# Reshaping a helical minibinder against a putative mannose-6-phosphate isomerase

The starting design is a helical minibinder of 93 residues, set against a putative mannose-6-phosphate isomerase from bacteria. All structures and binding outcomes here come from computation, not measurement.

Target sequence: MKSRLIKPWGYEEILECNENYTLKRIFMKTDHCCSLQFHIEKHETIYVLGGELKIAFGVYHDQLDDIYLHENGYFVIWNKLIHRMYGITDCLYLEASTSQLDDVVRLEDNYGRV

Starting binder sequence: DEARAAELLREARRELRKLRRLLERAGIPERLYERFFAAVGEDSTVQDILNVHAHVLGSKPIHEAFSKAERDELRALIKKMKRLAKEWKKARQ

Computed backbone of the complex, before any changes:
Amino acid sequence: MKSRLIKPWGYEEILECNENYTLKRIFMKTDHCCSLQFHIEKHETIYVLGGELKIAFGVYHDQLDDIYLHENGYFVIWNKLIHRMYGITDCLYLEASTSQLDDVVRLEDNYGRV
Amino acid sequence: DEARAAELLREARRELRKLRRLLERAGIPERLYERFFAAVGEDSTVQDILNVHAHVLGSKPIHEAFSKAERDELRALIKKMKRLAKEWKKARQ
């Protein structure tokens, strides 16, 4: 059984974590978002299982763009790409990533975590 | 209505061809973007086409290879695609 880590915006479940990769299943509540952040080395792919997810992304903090993803939509997040996930509806998605821990730099957080 | 949605989809497909021409003129190796275009088929939506542009914009190796002028041209294509996607979604209600 996979443990569910509760967050202000929803929850995440680690499905796999090893020295090569991590796979998470993530639930994002409608009108909630995670922090605006980037990873120093971590490389991720987001794959939407259901609902509608918006990802804000950019190379520069003052120049962000959006992608809107529905079921079977995906997006690749390279290291140092600034990003933030938004729940347009309640949405469930997968995050496959390389296994860097403590690799996040948070730029903005709506829930006081910066 | 269906006729307006079909017109917007045709316009979006023209914009997708402009994106490919931009990548080709900029000398971007096809291996960096071919999979994004391959995902678009006969059943693709305007949103699917906009997502190709976003994938290109979010690609680190493409970003590093583009000049500032080419990145600006890409942003202009994306701006138009965002308008088309909004209109297409409205037309499909």

The binder's helix 3 lies across the target's strands. Its Asn51 rests on target Ile67, Ala54 on target Phe57 and Ile67, and Leu57 on target Phe57 and Asp65. Binder His55 sits against target Tyr74 and Phe75, hydrogen bonding to the Tyr74 backbone.

Helix 4 meets the target's loops, with binder Lys60 and Pro61 against Trp78 and binder His63 against Val59. From helix 5, Arg75 and Lys82 form salt bridges with target Asp65. Each trial is compared with the baseline, the best design so far.

## Trial 1

Swapping asparagine 51 to serine, proline 61 to phenylalanine and histidine 63 to tyrosine is predicted to impair binding. The original residues touch target Ile67, Trp78 and Val59, respectively, whereas the variant has no reliable placement. Serine may give up contact while the larger rings crowd the target's loops, but these effects cannot be separated.

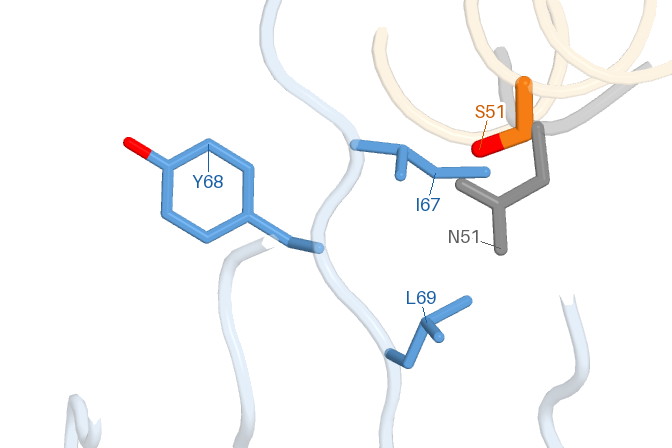
Asparagine 51 to serine, with the old side chain in gray, the new one in orange, and target Ile67, Tyr68 and Leu69 in blue. In every panel, a dashed line is a polar contact in that particular model; a bond that most other predictions lack is treated as absent in the text.

## Trial 2

Changing lysine 82 to arginine leaves predicted binding about the same. Either side chain reaches from helix 5 to form a salt bridge with target Asp65, so the shape of the positive group seems to matter little. The baseline keeps lysine.

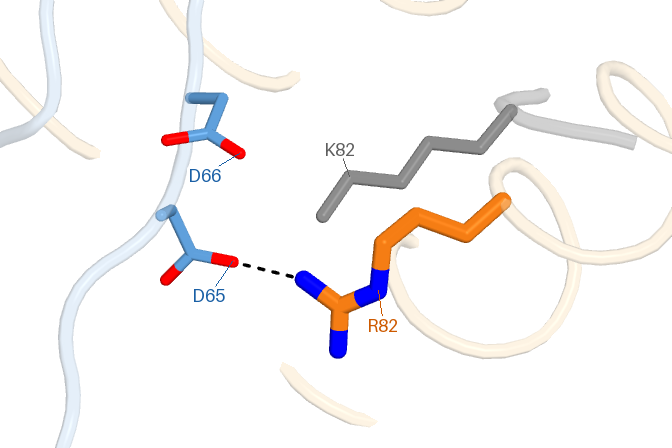
Lysine 82 to arginine, beside target Asp65 and Asp66.

## Trial 3

With glutamine 47 to tryptophan and histidine 63 to isoleucine, the design is expected to be a weaker binder. In the baseline, Gln47 on helix 3 only grazes target Tyr68, and His63 lies against target Val59. The variant finds no convincing position. Isoleucine may cover the valine less well than a flat ring, or tryptophan may be too bulky for the interface edge.

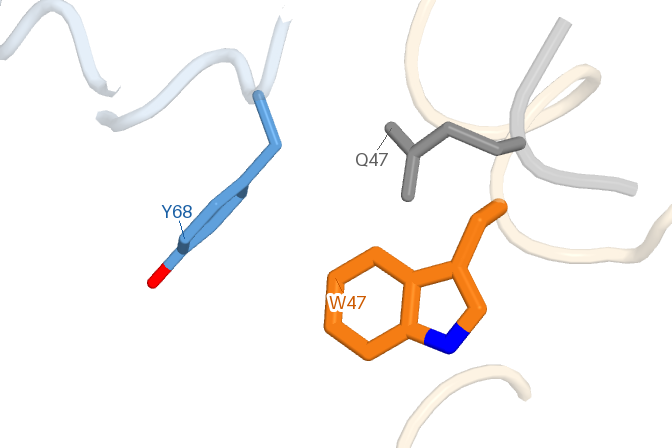
Glutamine 47 to tryptophan, near target Tyr68.

## Trial 4

On helix 3, asparagine 51 to lysine, alanine 54 to lysine and leucine 57 to isoleucine are together predicted to impair binding. The old side chains cover target Ile67, Phe57 and Asp65, and no dependable arrangement emerges for the new ones. A plausible cause is the cost of burying charged lysines against a largely hydrophobic patch.

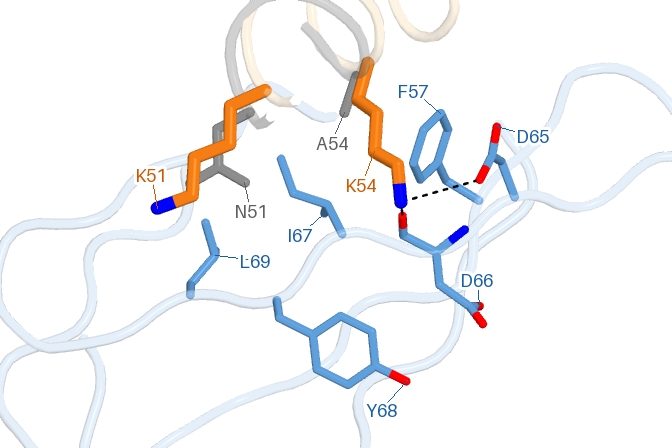
Alanine 54 to lysine and asparagine 51 to lysine, with target residues including Phe57, Asp65 and Ile67.

## Trial 5

This trial combines leucine 57 to phenylalanine, lysine 82 to arginine and lysine 89 to arginine, and the result is expected to be a weaker binder. In the baseline, Leu57 fits against target Phe57 and Asp65, Lys82 pairs with that aspartate, and Lys89 on helix 5 skims target Glu52. The variant's placement is uncertain. Since Arg82 alone is neutral and Lys89 is peripheral, suspicion falls on the rigid ring at binder position 57.

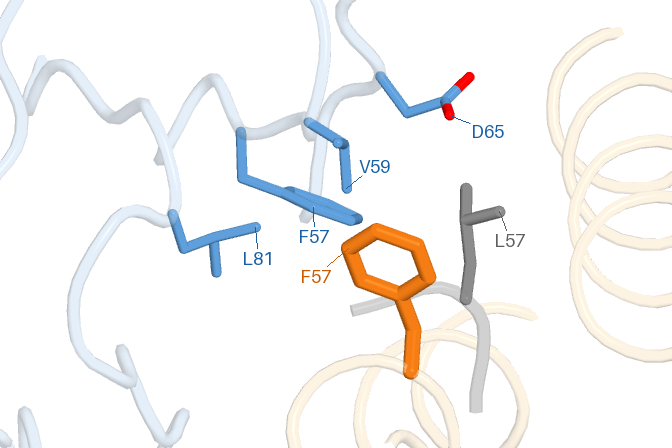
Leucine 57 to phenylalanine, among target Phe57, Val59, Asp65 and Leu81.

## Trial 6

Glutamine 47 to asparagine, alanine 54 to serine and histidine 55 to glutamate are jointly predicted to impair binding. Originally, Gln47 brushes target Tyr68, Ala54 meets target Phe57 and Ile67, and His55 engages target Tyr74 and Phe75. The altered binder does not settle clearly on the target, perhaps because a hydroxyl and a carboxylate are costly to pull out of water onto these nonpolar side chains.

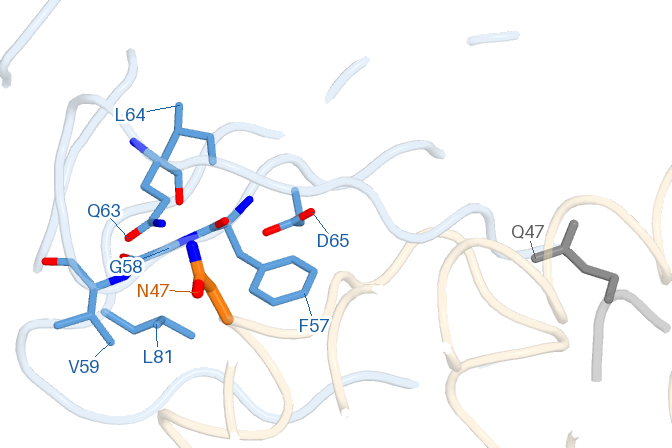
Glutamine 47 to asparagine, with the variant overlaid on the earlier pose and target residues including Phe57, Val59 and Asp65.

## Trial 7

A design carrying asparagine 51 to tyrosine and lysine 82 to leucine is expected to be a weaker binder. Leucine cannot reproduce the lysine's salt bridge to target Asp65, and tyrosine needs much more room than asparagine beside target Ile67. Either could be responsible, as there is no trustworthy bound structure to inspect.

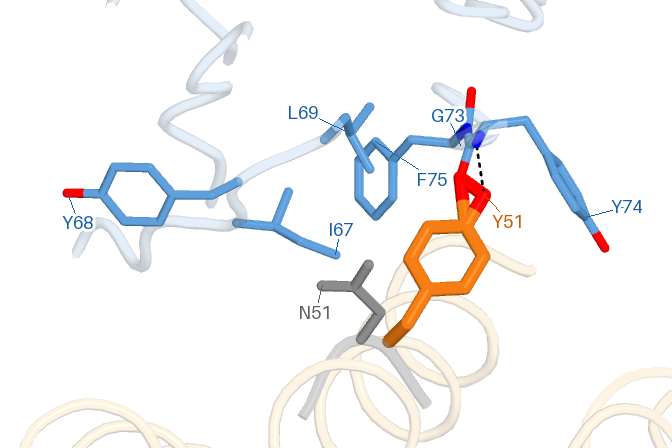
Asparagine 51 to tyrosine, with target residues including Ile67, Leu69 and Tyr74.

## Trial 8

Swapping alanine 54 to leucine and serine 59 to alanine is predicted to impair binding. Binder Ala54 tucks against target Phe57 and Ile67, while Ser59, in the loop after helix 3, lightly touches target Trp78. The new contacts cannot be assigned with confidence. Leucine suits the patch chemically, so its size may be the trouble, although the loop swap could contribute.

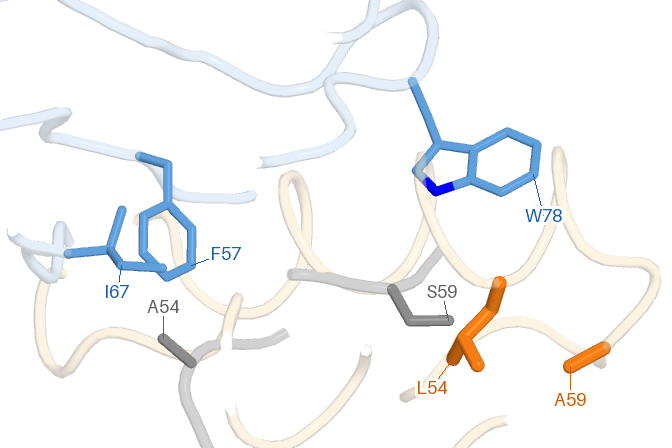
Alanine 54 to leucine and serine 59 to alanine, overlaid on the earlier pose near target Phe57, Ile67 and Trp78.

## Trial 9

Combining glutamine 47 to methionine, asparagine 51 to serine and lysine 82 to methionine is expected to give a weaker binder. The baseline's contacts at these positions, with target Tyr68, Ile67 and Asp65, give way to a poorly defined complex. Serine at 51 and an uncharged residue at 82 have each appeared in an earlier losing combination, which makes both suspect without isolating either.

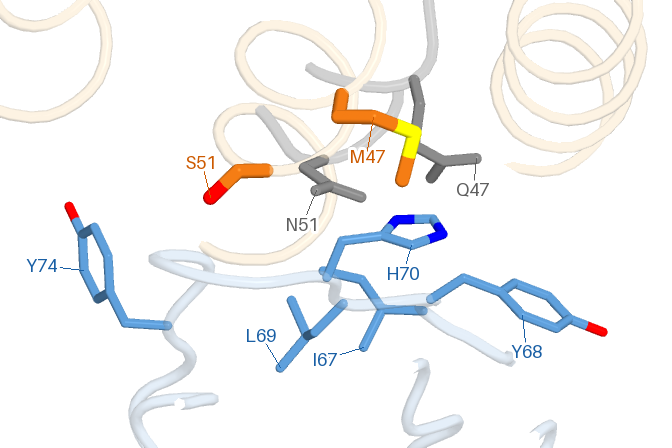
Asparagine 51 to serine and glutamine 47 to methionine, with target residues including Ile67, Tyr68 and Leu69.

## Trial 10

The swaps serine 59 to proline, lysine 60 to arginine and arginine 75 to glutamate are predicted to impair binding. Binder Ser59 and Lys60 border target Trp78, and Arg75 pairs with target Asp65. The variant cannot be placed reliably. Glutamate may be repelled by the aspartate, and proline may restrict the loop leading into helix 4.

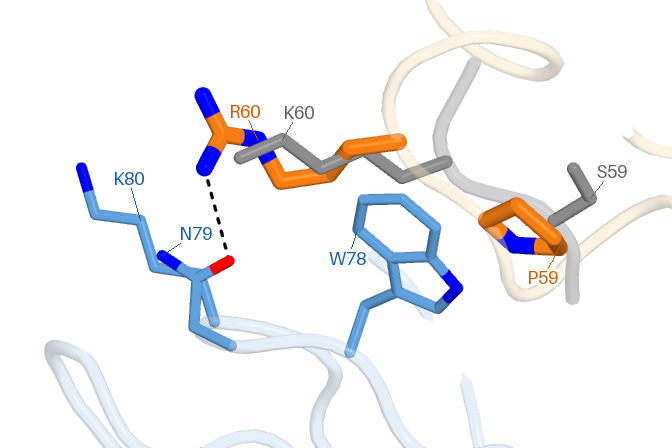
Lysine 60 to arginine and serine 59 to proline, near target Trp78, Asn79 and Lys80.

## Trial 11

With serine 59 to phenylalanine and proline 61 to leucine, predicted binding is essentially unchanged. Binder Phe59 grazes target Trp78 much as serine does, while Leu61 gives up proline's contact with that ring. Elsewhere, binder Arg35 gains a hydrogen bond to target Tyr74, possibly offsetting the loss. The starting design remains the baseline.

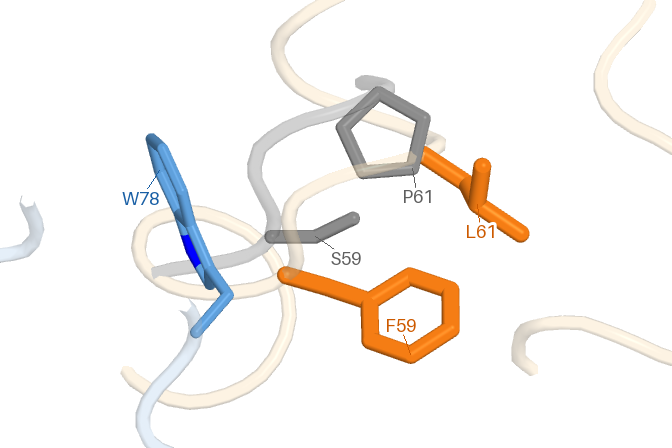
Serine 59 to phenylalanine and proline 61 to leucine, around target Trp78.

## Trial 12

Changing glutamine 47 to leucine makes no clear difference to predicted binding. Glutamine's faint contact with target Tyr68 disappears and leucine finds no lasting partner, suggesting that this position contributes little in the current pose. The swap is not kept.

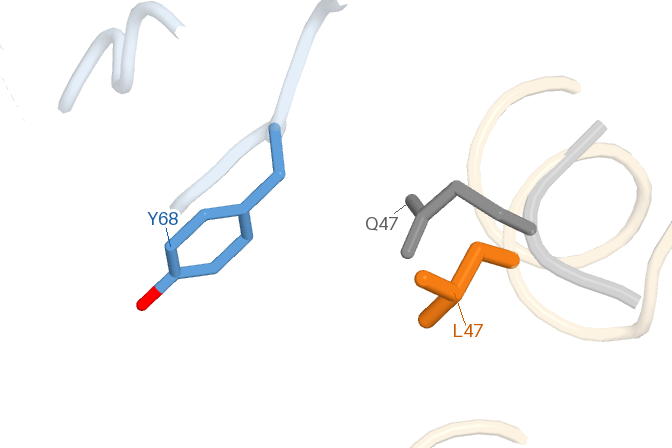
Glutamine 47 to leucine, near target Tyr68.

## Trial 13

On helix 4, lysine 60 to isoleucine and histidine 63 to phenylalanine are predicted to improve binding. Binder Phe63 keeps histidine's contact with target Val59 and also reaches target Lys80, plausibly because a nonpolar ring suits both valine and the hydrocarbon stem of lysine. Ile60 touches target Trp78 more lightly than its predecessor.

The binder also shifts. Its Gly58 makes a backbone-to-backbone hydrogen bond with target Trp78, Ile62 meets target Val59, and Glu64 hydrogen bonds to target Asn79. Helix 3 gives up the packing of Asn51, His55 and Leu57 against target Ile67, Tyr74 and Asp65, respectively. Both swaps enter the baseline.

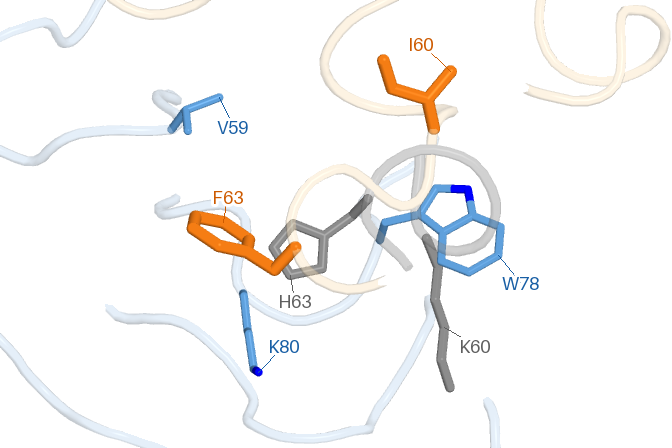
Histidine 63 to phenylalanine and lysine 60 to isoleucine, with the old binder overlaid on the new pose near target Val59, Trp78 and Lys80.

## Trial 14

The single swap arginine 35 to serine is predicted to impair binding severely. Binder Arg35, on helix 2, only brushes target Tyr74 and Val76, yet without it no credible bound arrangement appears. Such light contacts do not explain so large an effect. The arginine's charge or length may support the interface indirectly.

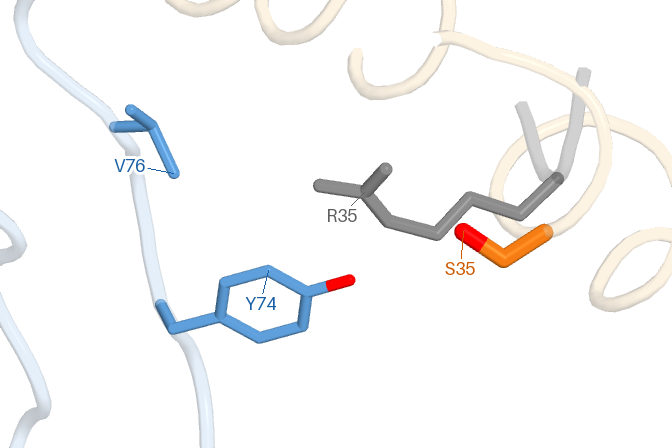
Arginine 35 to serine, near target Tyr74 and Val76.

## Trial 15

Returning phenylalanine 63 to histidine is expected to make a much weaker binder. The baseline's fit against target Val59 and Lys80 gives way to an uncertain placement. Because binder Ile60 remains, this trial isolates Phe63: isoleucine alone does not deliver the gain of trial 13, and the less polar ring appears important to it.

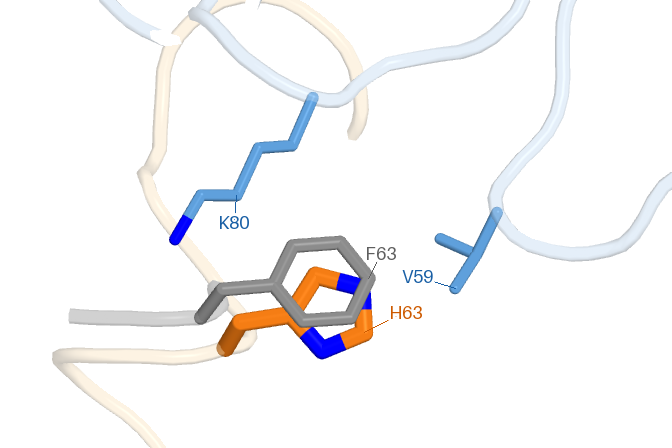
Phenylalanine 63 to histidine, beside target Val59 and Lys80.

## Trial 16

Together, histidine 55 to isoleucine, proline 61 to methionine and arginine 75 to methionine are predicted to impair binding greatly. In this baseline, His55 rests on target Ile67 and Phe75, and Pro61 on target Trp78. Binder Arg75 lies along target Tyr60 and Gln63, with a backbone hydrogen bond to Gln63 and a salt bridge to target Asp62.

The variant has no well-defined position. Losing polar groups at 55 and 75 could matter, as could losing proline's rigidity, but no swap can be singled out.

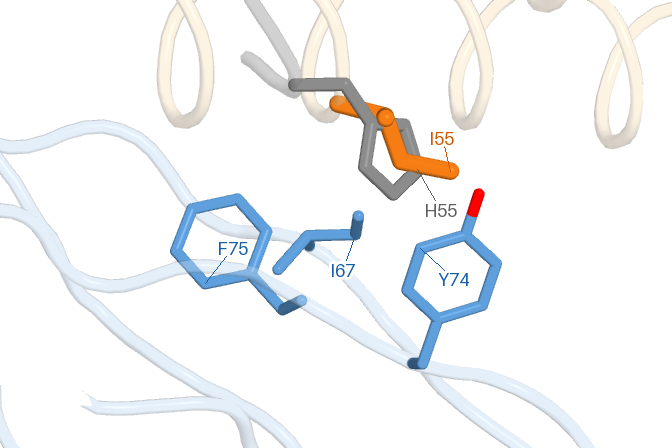
Histidine 55 to isoleucine, near target Ile67, Tyr74 and Phe75.

## Trial 17

With asparagine 51 to isoleucine, histidine 55 to asparagine and tryptophan 88 to tyrosine, the design is expected to be a much stronger binder. Where Asn51 merely skims target Ile67, Ile51 nestles against target Leu69, Gly73 and Tyr74. Asn55 leaves target Ile67, stays against Phe75 and hydrogen bonds to the Val76 backbone. Neither residue at position 88, on helix 5, makes a persistent target contact.

The pose shifts, bringing binder Phe36 onto target Val76, Ala54 onto target Phe75 and Leu57 back onto target Asp65. Binder Ala54 parts from target Phe57, Ile62 leaves target Val59, and Gly58 loses its bond to target Trp78. A compact hydrophobic residue beside an amide that satisfies exposed backbone seems to suit these strands, though the credit belongs to the swaps as a set. All three are carried forward.

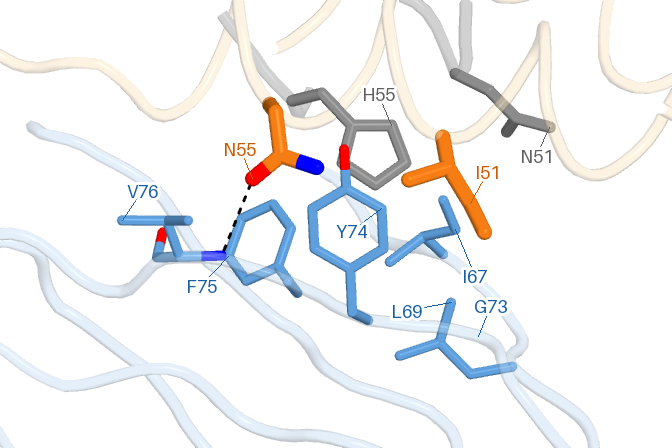
Histidine 55 to asparagine and asparagine 51 to isoleucine, with target residues including Leu69, Tyr74, Phe75 and Val76.

## Trial 18

Swapping phenylalanine 66 to methionine is predicted to improve binding. This binder position, in the loop after helix 4, has no sustained contact with the target before or after. Elsewhere, binder Ala54 regains target Phe57, and Asn55 adds a hydrogen bond to the target's Tyr74 backbone. The effect seems indirect, with flexible methionine perhaps letting helix 3 seat more closely. Met66 joins the baseline.

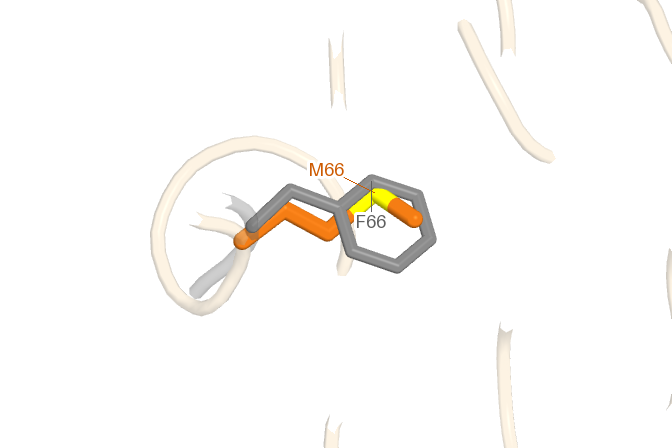
Phenylalanine 66 to methionine, with no target residue close enough to be drawn.

## Trial 19

Changing arginine 75 to isoleucine leaves predicted binding roughly level. Binder Arg75 now only grazes target Gln63, and isoleucine does likewise. The salt bridges it makes in earlier poses are already gone, which probably explains why its charge is dispensable here. The baseline keeps arginine.

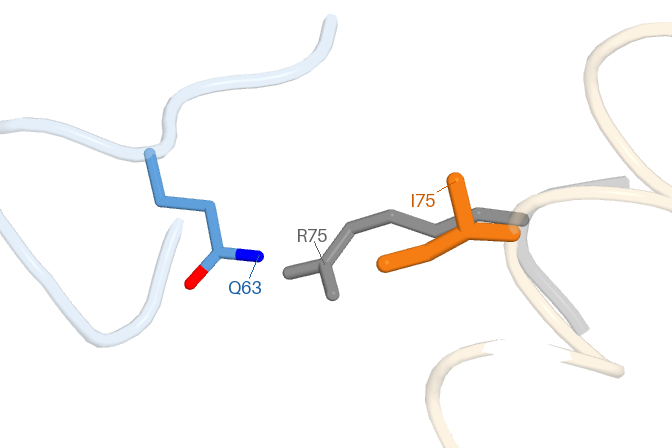
Arginine 75 to isoleucine, near target Gln63.

## The final design and what the target favors

The best design comes from trial 18 and is expected to be a much stronger binder than the start. It carries asparagine 51 to isoleucine, histidine 55 to asparagine, lysine 60 to isoleucine, histidine 63 to phenylalanine, phenylalanine 66 to methionine and tryptophan 88 to tyrosine. Its interface is predicted with confidence.

Final binder sequence: DEARAAELLREARRELRKLRRLLERAGIPERLYERFFAAVGEDSTVQDILIVHANVLGSIPIFEAMSKAERDELRALIKKMKRLAKEYKKARQ

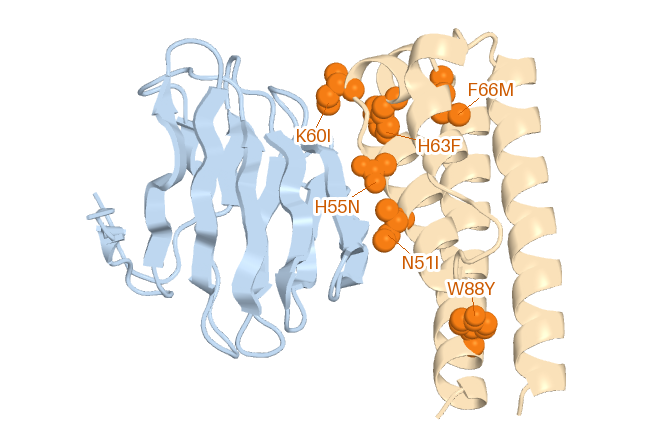
The final complex, with the target in pale blue, the binder in pale orange and side chains that differ from the start as orange spheres.

Along the target's strands, the predictions favor a closely fitted nonpolar face on helix 3. Binder Ile51 covers target Leu69, Gly73 and Tyr74, while small Ala54 fits among target Phe57, Ile67 and Phe75, flanked by binder Leu50 and Leu57. From helix 2, Phe36 covers target Tyr74 and Val76. Neutral amides suit the exposed backbone, with binder Asn55 bonding to target Tyr74 and Val76, and Gln47 to target Tyr68.

At the target's loops, the predictions favor a nonpolar ring at binder position 63, which ends up against target Val59 and Tyr60. Binder Ser59, Ile60 and Pro61 surround target Trp78, with the serine supplying a hydrogen bond. A positive side chain at binder position 82 complements target Asp65 and Asp66, and Met66 in the binder appears to help from outside the interface.

The clearest swaps to avoid are arginine 35 to serine and phenylalanine 63 to histidine, each predicted to impair binding sharply on its own. On the less direct evidence of combined swaps, the predictions also disfavor a larger or polar residue at binder position 54, serine, lysine or tyrosine at 51, glutamate or isoleucine at 55, and loss of the positive charge at 82.